# Side chain by side chain: an antibody Fv against HesB

The target is the Fe-S cluster assembly protein HesB from Actinomycetes.

Target sequence: MLDITHAASAVIAGLAGDADGDDGGLRIGWSERDGVRAITLAVPARPAAHDEVLLAPSGGRVFVAPDAARHLRGKLLDVRMDVDGQFRFAINHRL

Starting Fv, numbered sequentially along each chain: VH: QVQLVQSGAEVKKPGASVKVSCKAFGYNFTSYIIHWVRQAPGQGLEWVGWINTLLGVTKYAQKFQGRVTMTRDTSISTAYMELSRLRSDDTAVYYCARINIVISHLKMDVWGQGTMVTVSS VL: DIQMTQSPSSVSASVGDRVTIACRASQDISNKLNWYQQRPGKAPQLLIYAASTLQSGVPSRFSGSGSGTDFTLTINSLQPEDFATYYCQQVDRLPYTFGGGTKLEIK

Predicted structure:
Amino acid sequence: MLDITHAASAVIAGLAGDADGDDGGLRIGWSERDGVRAITLAVPARPAAHDEVLLAPSGGRVFVAPDAARHLRGKLLDVRMDVDGQFRFAINHRL
Amino acid sequence: QVQLVQSGAEVKKPGASVKVSCKAFGYNFTSYIIHWVRQAPGQGLEWVGWINTLLGVTKYAQKFQGRVTMTRDTSISTAYMELSRLRSDDTAVYYCARINIVISHLKMDVWGQGTMVTVSS
Amino acid sequence: DIQMTQSPSSVSASVGDRVTIACRASQDISNKLNWYQQRPGKAPQLLIYAASTLQSGVPSRFSGSGSGTDFTLTINSLQPEDFATYYCQQVDRLPYTFGGGTKLEIK
């Protein structure tokens, strides 16, 4: 079960209001490359076939690839603002 | 169809303040940071600062700190820049431009038409 | 602050010519450099970002190259609408400084 912070939810909700209608969101994937296994984030993104769609508290959409879902237990999707004023998403362990 | 439309030209005396508006059309206003850039007559471009339109957080270039205030009204998709204690070397065209609010390459892909601010005694 | 130096400050050229404009950063900025075109009386328009990536809708006669501190904008086969002032901008760190501009004039 993935938890989503209110801050992350608010930023994700803003992705859906563009000229593309409600297609935009954040996609969580899984990568196995060169022996490295990692959760991946694509933003802004559209859903892929067979993605699970999670609704963030503020109405934004999170798309979870089928092979990523089991890696999200105990995880928290958060966002922070960098010095350039842009948001960077991260998945952290829930404390 | 995506555009930024700025308020009209202003003539001010030294010591006054000016507030320039920048209204967004054709895209989600809170999906982009608004940057302000000015250009004195016959001169190059100078970055003034940015406002994160979602949270209202701002950052200003050091030379404008204490004289500039950037705000926004998300209900009308409009950003504002107010510059106080004007002096003659503040005479410039002031532009707004957008940058994606989510981390990506920093590029100002859409600019407003510019607002001429003239400061004369 | 990172200083951005453009050269030349102006250049005269004819339709059909190839023009090269240089931009140098005072510190390593990786590929975090943008190019803008400004026609007289108009706002700047983005041409190139990330040093070499063309913005959507920009003609392929424009190209950018370089990394680190030295960057080049090239315009192949100049057209009448290309007579404008060109600015580079670094976006590696605040404040996002611009070059002084290169005015491209018709010969």

All structures and binding outcomes here are computed predictions, not laboratory measurements.

## The VH loops at target F87 and G14

Engineered into the starting design, our first parent, VH I101V is predicted to loosen binding sharply. In the parent, this CDR-H3 isoleucine rests against target F87, and the two residues share a backbone hydrogen bond. Valine is only one carbon smaller and offers the same backbone groups, yet the variant cannot be placed reliably on HesB. The contacts do not explain why so small a change costs so much.

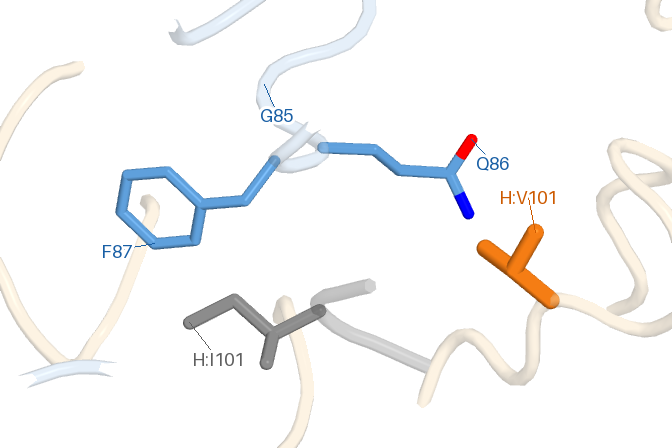
VH I101V laid onto the parent's pose, with the old side chain in gray, the new one in orange, and target G85, Q86 and F87 in blue. Here and below, any dashes link polar atoms that lie close in one sampled model; the text follows the consensus of the predictions, so the two can differ.

Variant VH N28D comes out as strongly affinity-lowering in the prediction. The CDR-H1 asparagine hydrogen-bonds to the backbone of target G14 and touches G17, both in a helix. Aspartate has nearly the same shape, but it is negatively charged and its side chain cannot donate a hydrogen bond. With no dependable structure for the variant, we can only infer that the charge sits poorly near the helix carbonyls and target D18.

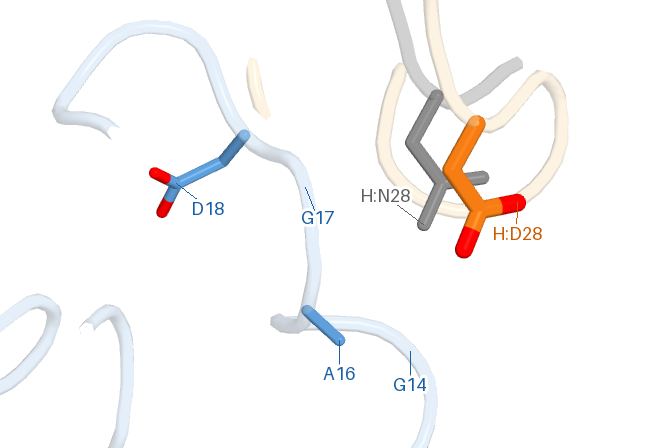
VH N28D beside target G14, A16, G17 and D18.

The expected effect of VH L54W is much weaker binding. Leucine at this CDR-H2 position lies against target V11 and F87, a hydrophobic patch where a helix meets a strand. Tryptophan is hydrophobic too, but its rigid double ring may need more room than the patch allows. The variant finds no convincing way to dock.

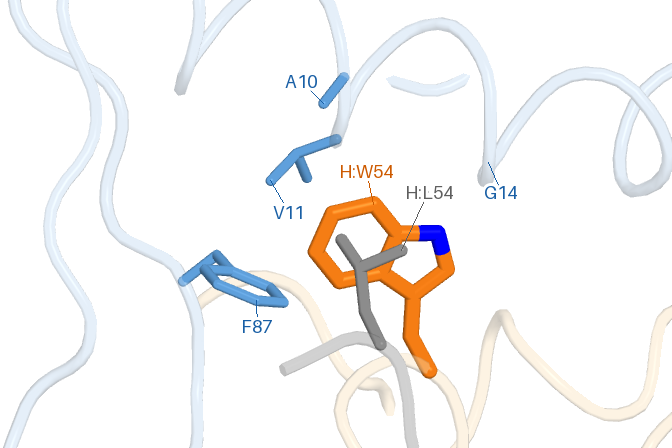
VH L54W with target A10, V11, G14 and F87.

As for VH S31I, the modelled Fv binds far more loosely. The small CDR-H1 serine makes a hydrogen bond to the backbone of target G14. Isoleucine removes the hydroxyl and brings a branched hydrocarbon close to the helix. Either change could be responsible, and the resulting complex is too uncertain to tell them apart.

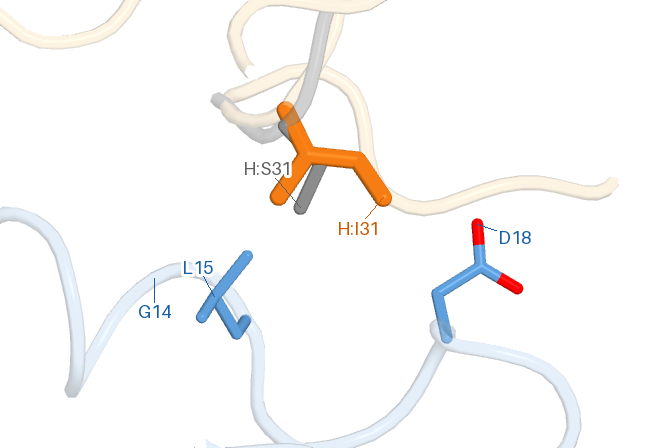
VH S31I near target G14, L15 and D18.

## Along the target from M81 to R88

Putting VH N52Y into the parent greatly loosens predicted binding. This CDR-H2 asparagine does two jobs, fitting against target M81 and F87 while hydrogen-bonding to the backbone of G85. Tyrosine carries its polar group much farther out, so it probably cannot make that bond without crowding its neighbors. No trustworthy pose emerges.

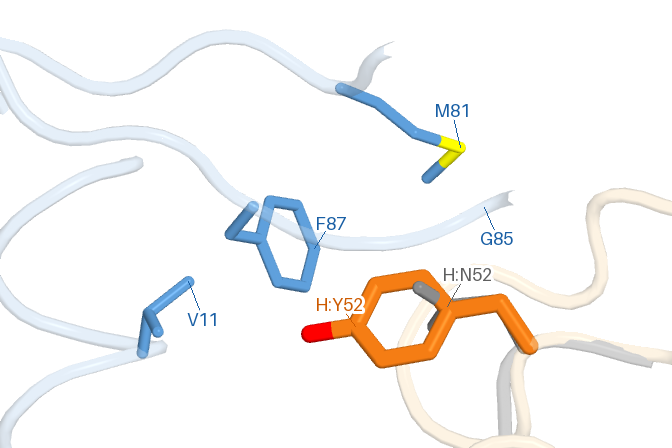
VH N52Y overlaid on the parent's pose, with target V11, M81, G85 and F87.

VH W50K is computed to be a severely affinity-lowering variant. The tryptophan, also in CDR-H2, covers target D84 and G85. A lysine near an aspartate might look attractive, but the variant has no well-defined bound position. Glycine leaves its backbone exposed, and a broad, flat ring plausibly suits that surface better than a flexible charged chain.

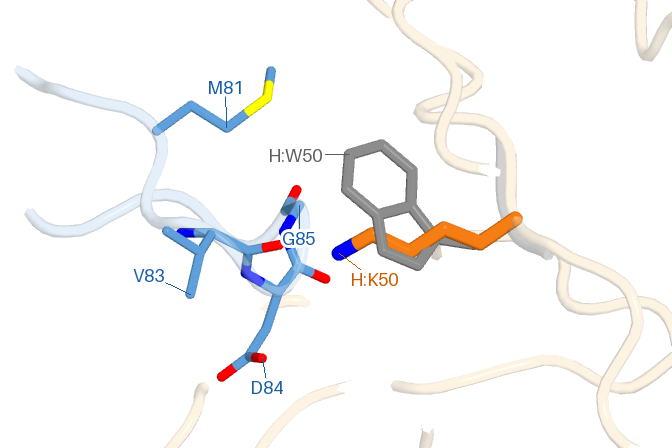
VH W50K overlaid on the parent's pose, with target M81, V83, D84 and G85.

With VH I103N, binding is expected to get much weaker. The CDR-H3 isoleucine lies along target Q86, F87 and R88 and pairs its backbone with that of F87. Asparagine is similar in size but polar, which may make it costlier to bury against the strand. Its contacts cannot be read with confidence, and the starting design remains the parent.

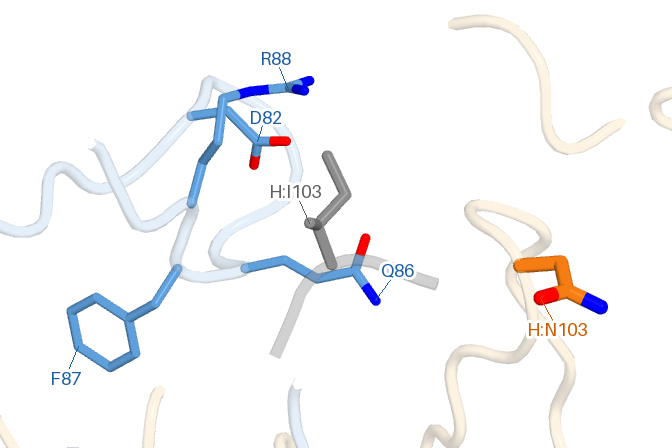
VH I103N overlaid on the parent's pose, with target D82, Q86, F87 and R88.

## CDR-H3 and the neighboring VH position 50

In the case of VH S104P, the modelled Fv binds more tightly. Serine only grazes target Q86, whereas proline settles against V43 in a target loop. Its neighbors adjust: VH V102 reaches target V11, and VH I103 reaches target P44. VH I103 also trades its packing against target Q86 and its backbone pairing with F87 for a backbone hydrogen bond to Q86, while VH N28 slips off target G17.

Proline restricts the backbone, so it may hold CDR-H3 in a shape that suits these hydrophobic residues. This variant becomes the parent.

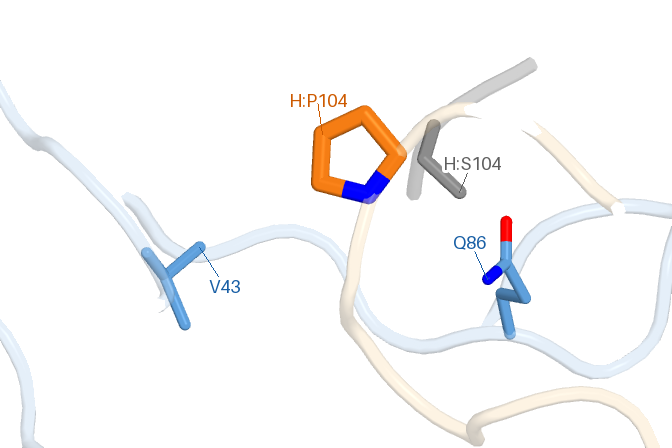
VH S104P with target V43 and Q86.

Introduced into this new parent, VH W50Y loosens predicted binding. Tyrosine still covers target D84 and G85, and it adds hydrogen bonds to the backbone of V83 and G85. Some contacts appear elsewhere, but VH N52 loses target M81, and the newly formed CDR-H3 contacts with target V11 and P44 disappear. The extra hydrogen bonds apparently do not make up for a smaller ring and a shifted fit, so tryptophan stays.

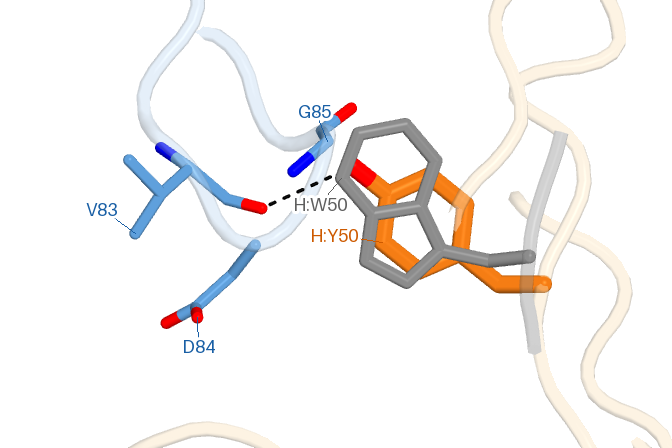
VH W50Y against target V83, D84 and G85.

Variant VH I101A registers as affinity-enhancing in the prediction. Alanine keeps both the backbone pairing and the packing with target F87. VH Y32 now meets target D18, and the backbone of VH V102 hydrogen-bonds to target R88, although VH V102 loses target V11 and VH P104 loses target V43.

A large side chain seems unnecessary here, but smaller is not simply better, given how valine fared. Alanine lacks valine's branching and also arrives in a loop that already has VH P104, and these variants cannot separate the two effects. The parent now carries VH I101A/S104P.

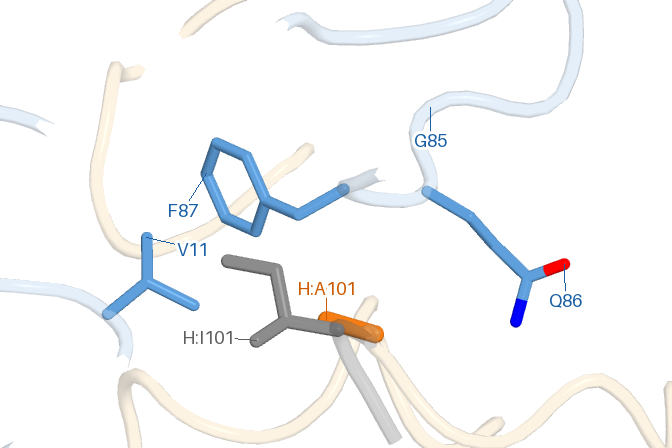
VH I101A with target V11, G85, Q86 and F87.

## Around target D84, Q86 and the helix

The expected result of VL Y96V is binding that is neither stronger nor weaker. The CDR-L3 tyrosine touches target D84 and hydrogen-bonds to it, while valine makes no lasting contact with HesB. The contact between VH Y32 and target D18 goes as well. These interactions seem to contribute little overall, and with no gain from valine, the parent keeps its tyrosine.

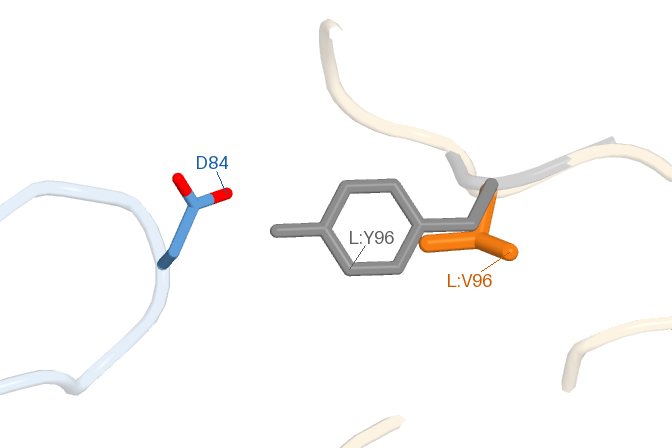
VL Y96V near target D84.

For VH I99F, the prediction is far looser binding. The CDR-H3 isoleucine only brushes target Q86, yet with phenylalanine there the Fv has no reliable placement. Direct contacts do not account for this. One possibility is that the position supports the base of the loop, where a bulky ring would disturb the residues that do meet HesB.

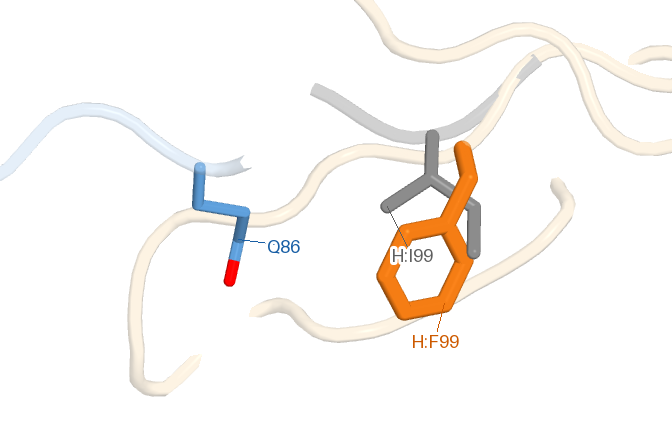
VH I99F overlaid on the parent's pose, with target Q86.

Built into the parent, VH N28T preserves predicted binding. In this parent the asparagine only skims target A13 and G14, and threonine makes similarly faint contact with G14 and D18. Tolerance of a neutral residue fits the idea that charge was aspartate's problem, although that variant had a different parent. Threonine is not carried forward.

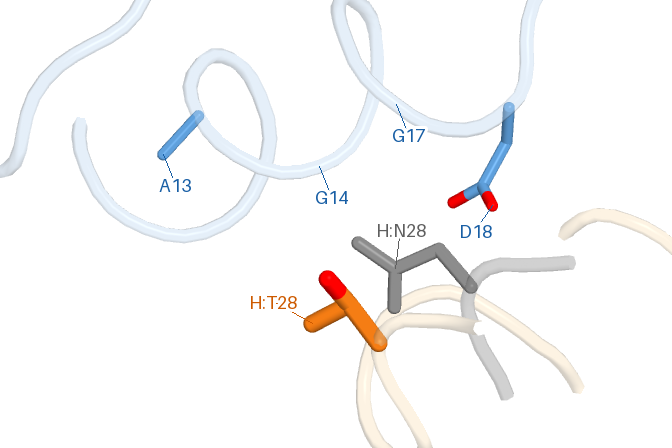
VH N28T beside target A13, G14, G17 and D18.

Variant VH W50R is predicted to be affinity-lowering. Arginine hydrogen-bonds to the backbone of target D84 but gives up tryptophan's packing over D84 and G85, and no salt bridge appears. VL L94 picks up target D84 and VH V102 picks up target F87, while CDR-H3 loses backbone hydrogen bonds to target R88 and Q86. As with lysine, positive charge looks like a poor exchange for the ring.

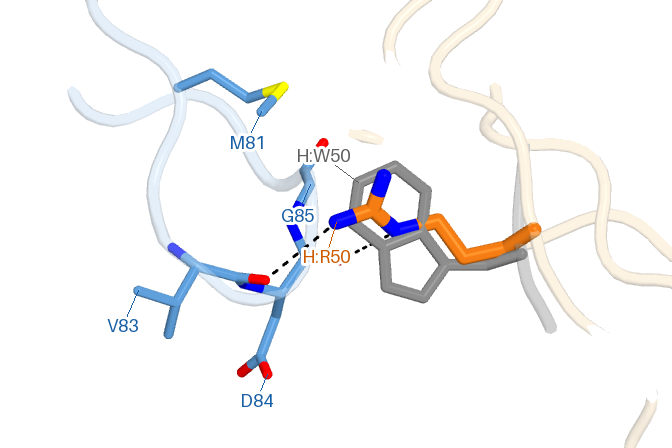
VH W50R with target M81, V83, D84 and G85.

## The hydrophobic cluster at target L15, V43 and F89

The computed effect of VH V102F is that binding gets stronger. Valine in this CDR-H3 position already touches target L15, V43 and F89. Phenylalanine keeps those contacts and the backbone hydrogen bond to R88, and extends to V11 and F87. Elsewhere, VH N28 bonds to the backbone of target G14 and VH L54 meets target V11, while VH Y32 leaves target D18.

The larger ring probably fills a hydrophobic hollow between helix, loop and strand that valine only partly occupies. The parent becomes VH I101A/V102F/S104P.

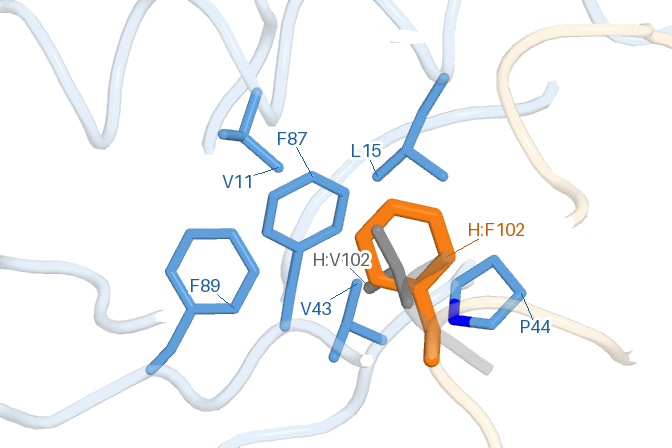
VH V102F among target V11, L15, V43, P44, F87 and F89.

## The target loops at D84 and P44

Turning to VH W50M, the modelled Fv holds HesB far more loosely. Methionine scarcely reaches target D84 and G85, which tryptophan covers. The backbone hydrogen bonds from VH F102 to target R88 and from VH I103 to target Q86 are lost too, as is the contact of VH N28 with target G17. Hydrophobic character alone appears insufficient here, which again points to the size and shape of the tryptophan ring.

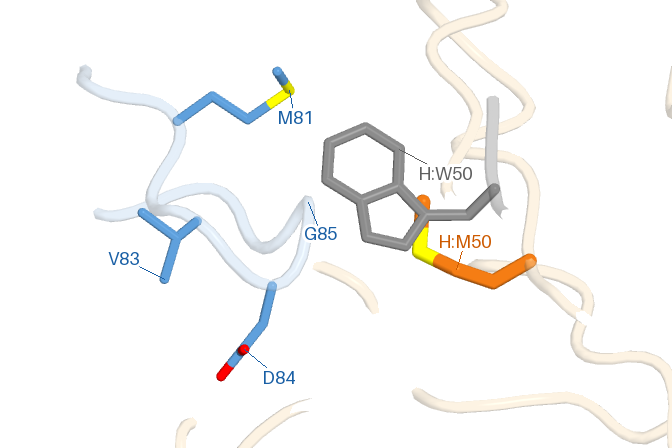
VH W50M with target M81, V83, D84 and G85.

Added to the parent, VH N100F weakens predicted binding. This CDR-H3 position keeps its backbone hydrogen bond to target Q86, and the new ring gains contact with V43 and P44. VH I103 also lies closer against target Q86 and R88. However, VH F102 and I103 lose their backbone hydrogen bonds, and VH L55 comes away from target M81. The added packing may come at the price of pulling the loop out of register, and asparagine stays.

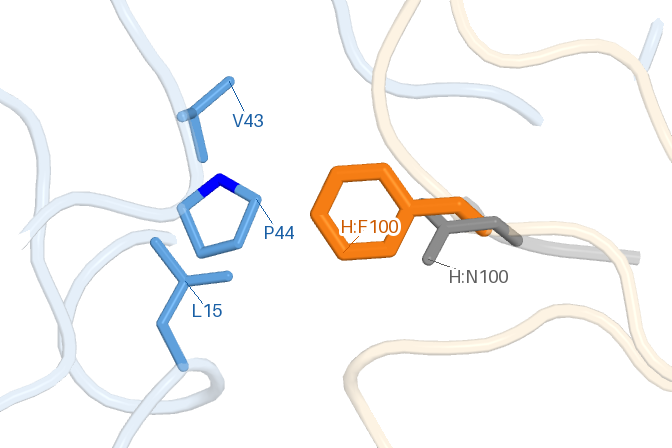
VH N100F near target L15, V43 and P44.

Variant VL Y96H is computed to be affinity-preserving. Histidine hydrogen-bonds to target D84 just as tyrosine does, and the only loss elsewhere is the contact of VH N28 with target G17. Together with the valine result, this suggests a tolerant position. The parent is unchanged.

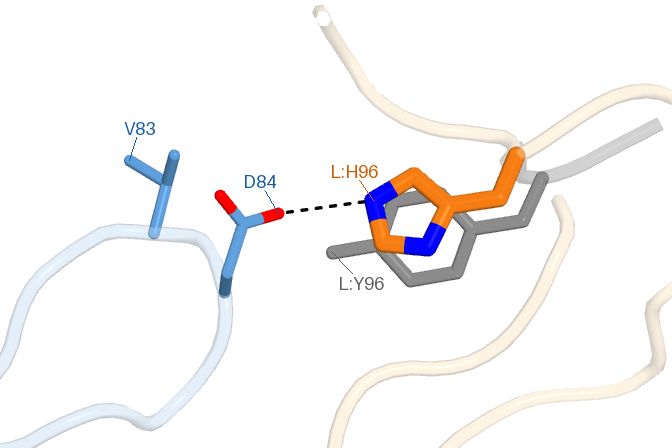
VL Y96H with target V83 and D84.

## The whole interface

The best design in the series is VH I101A/V102F/S104P, with VL unchanged. It is predicted to bind far better than the starting Fv, and its modelled interface is moderately confident.

Final Fv: VH: QVQLVQSGAEVKKPGASVKVSCKAFGYNFTSYIIHWVRQAPGQGLEWVGWINTLLGVTKYAQKFQGRVTMTRDTSISTAYMELSRLRSDDTAVYYCARINAFIPHLKMDVWGQGTMVTVSS VL: DIQMTQSPSSVSASVGDRVTIACRASQDISNKLNWYQQRPGKAPQLLIYAASTLQSGVPSRFSGSGSGTDFTLTINSLQPEDFATYYCQQVDRLPYTFGGGTKLEIK

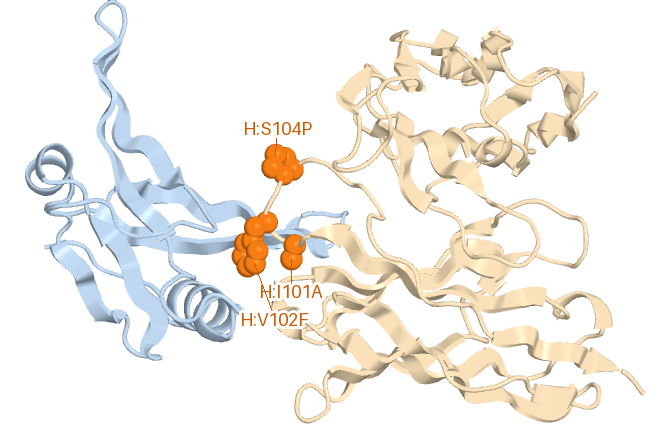
The whole final complex, with HesB in pale blue, the Fv in pale orange, and the side chains of VH I101A/V102F/S104P as orange spheres.

The predictions favor a binder that follows HesB from M81 to F89 and reaches into the hydrophobic cluster formed by target V11, L15, V43, F87 and F89. In CDR-H3, that means a large aromatic side chain at VH 102, proline at VH 104 and, alongside that proline, a small alanine at VH 101 pairing its backbone with target F87. Nonpolar isoleucine is preferred over asparagine at VH 103.

In CDR-H2, they favor tryptophan at VH 50 to cover target D84 and G85, ahead of tyrosine, arginine, lysine and methionine. A compact hydrogen-bonding residue suits VH 52, and a medium-sized hydrophobic one suits VH 54. Near the target helix, small, neutral polar residues fare best at VH 28 and 31, while VL 96 has room to vary.

The changes to avoid, on these predictions, are a negative charge at VH 28, isoleucine at VH 31, and bulky rings at VH 52, 54, 99 or 100. Valine at VH 101 also fares badly, at least in the starting loop. Among the positions tested, added aromatic bulk improves predicted binding only at VH 102, where the target has a hydrophobic cluster to receive it.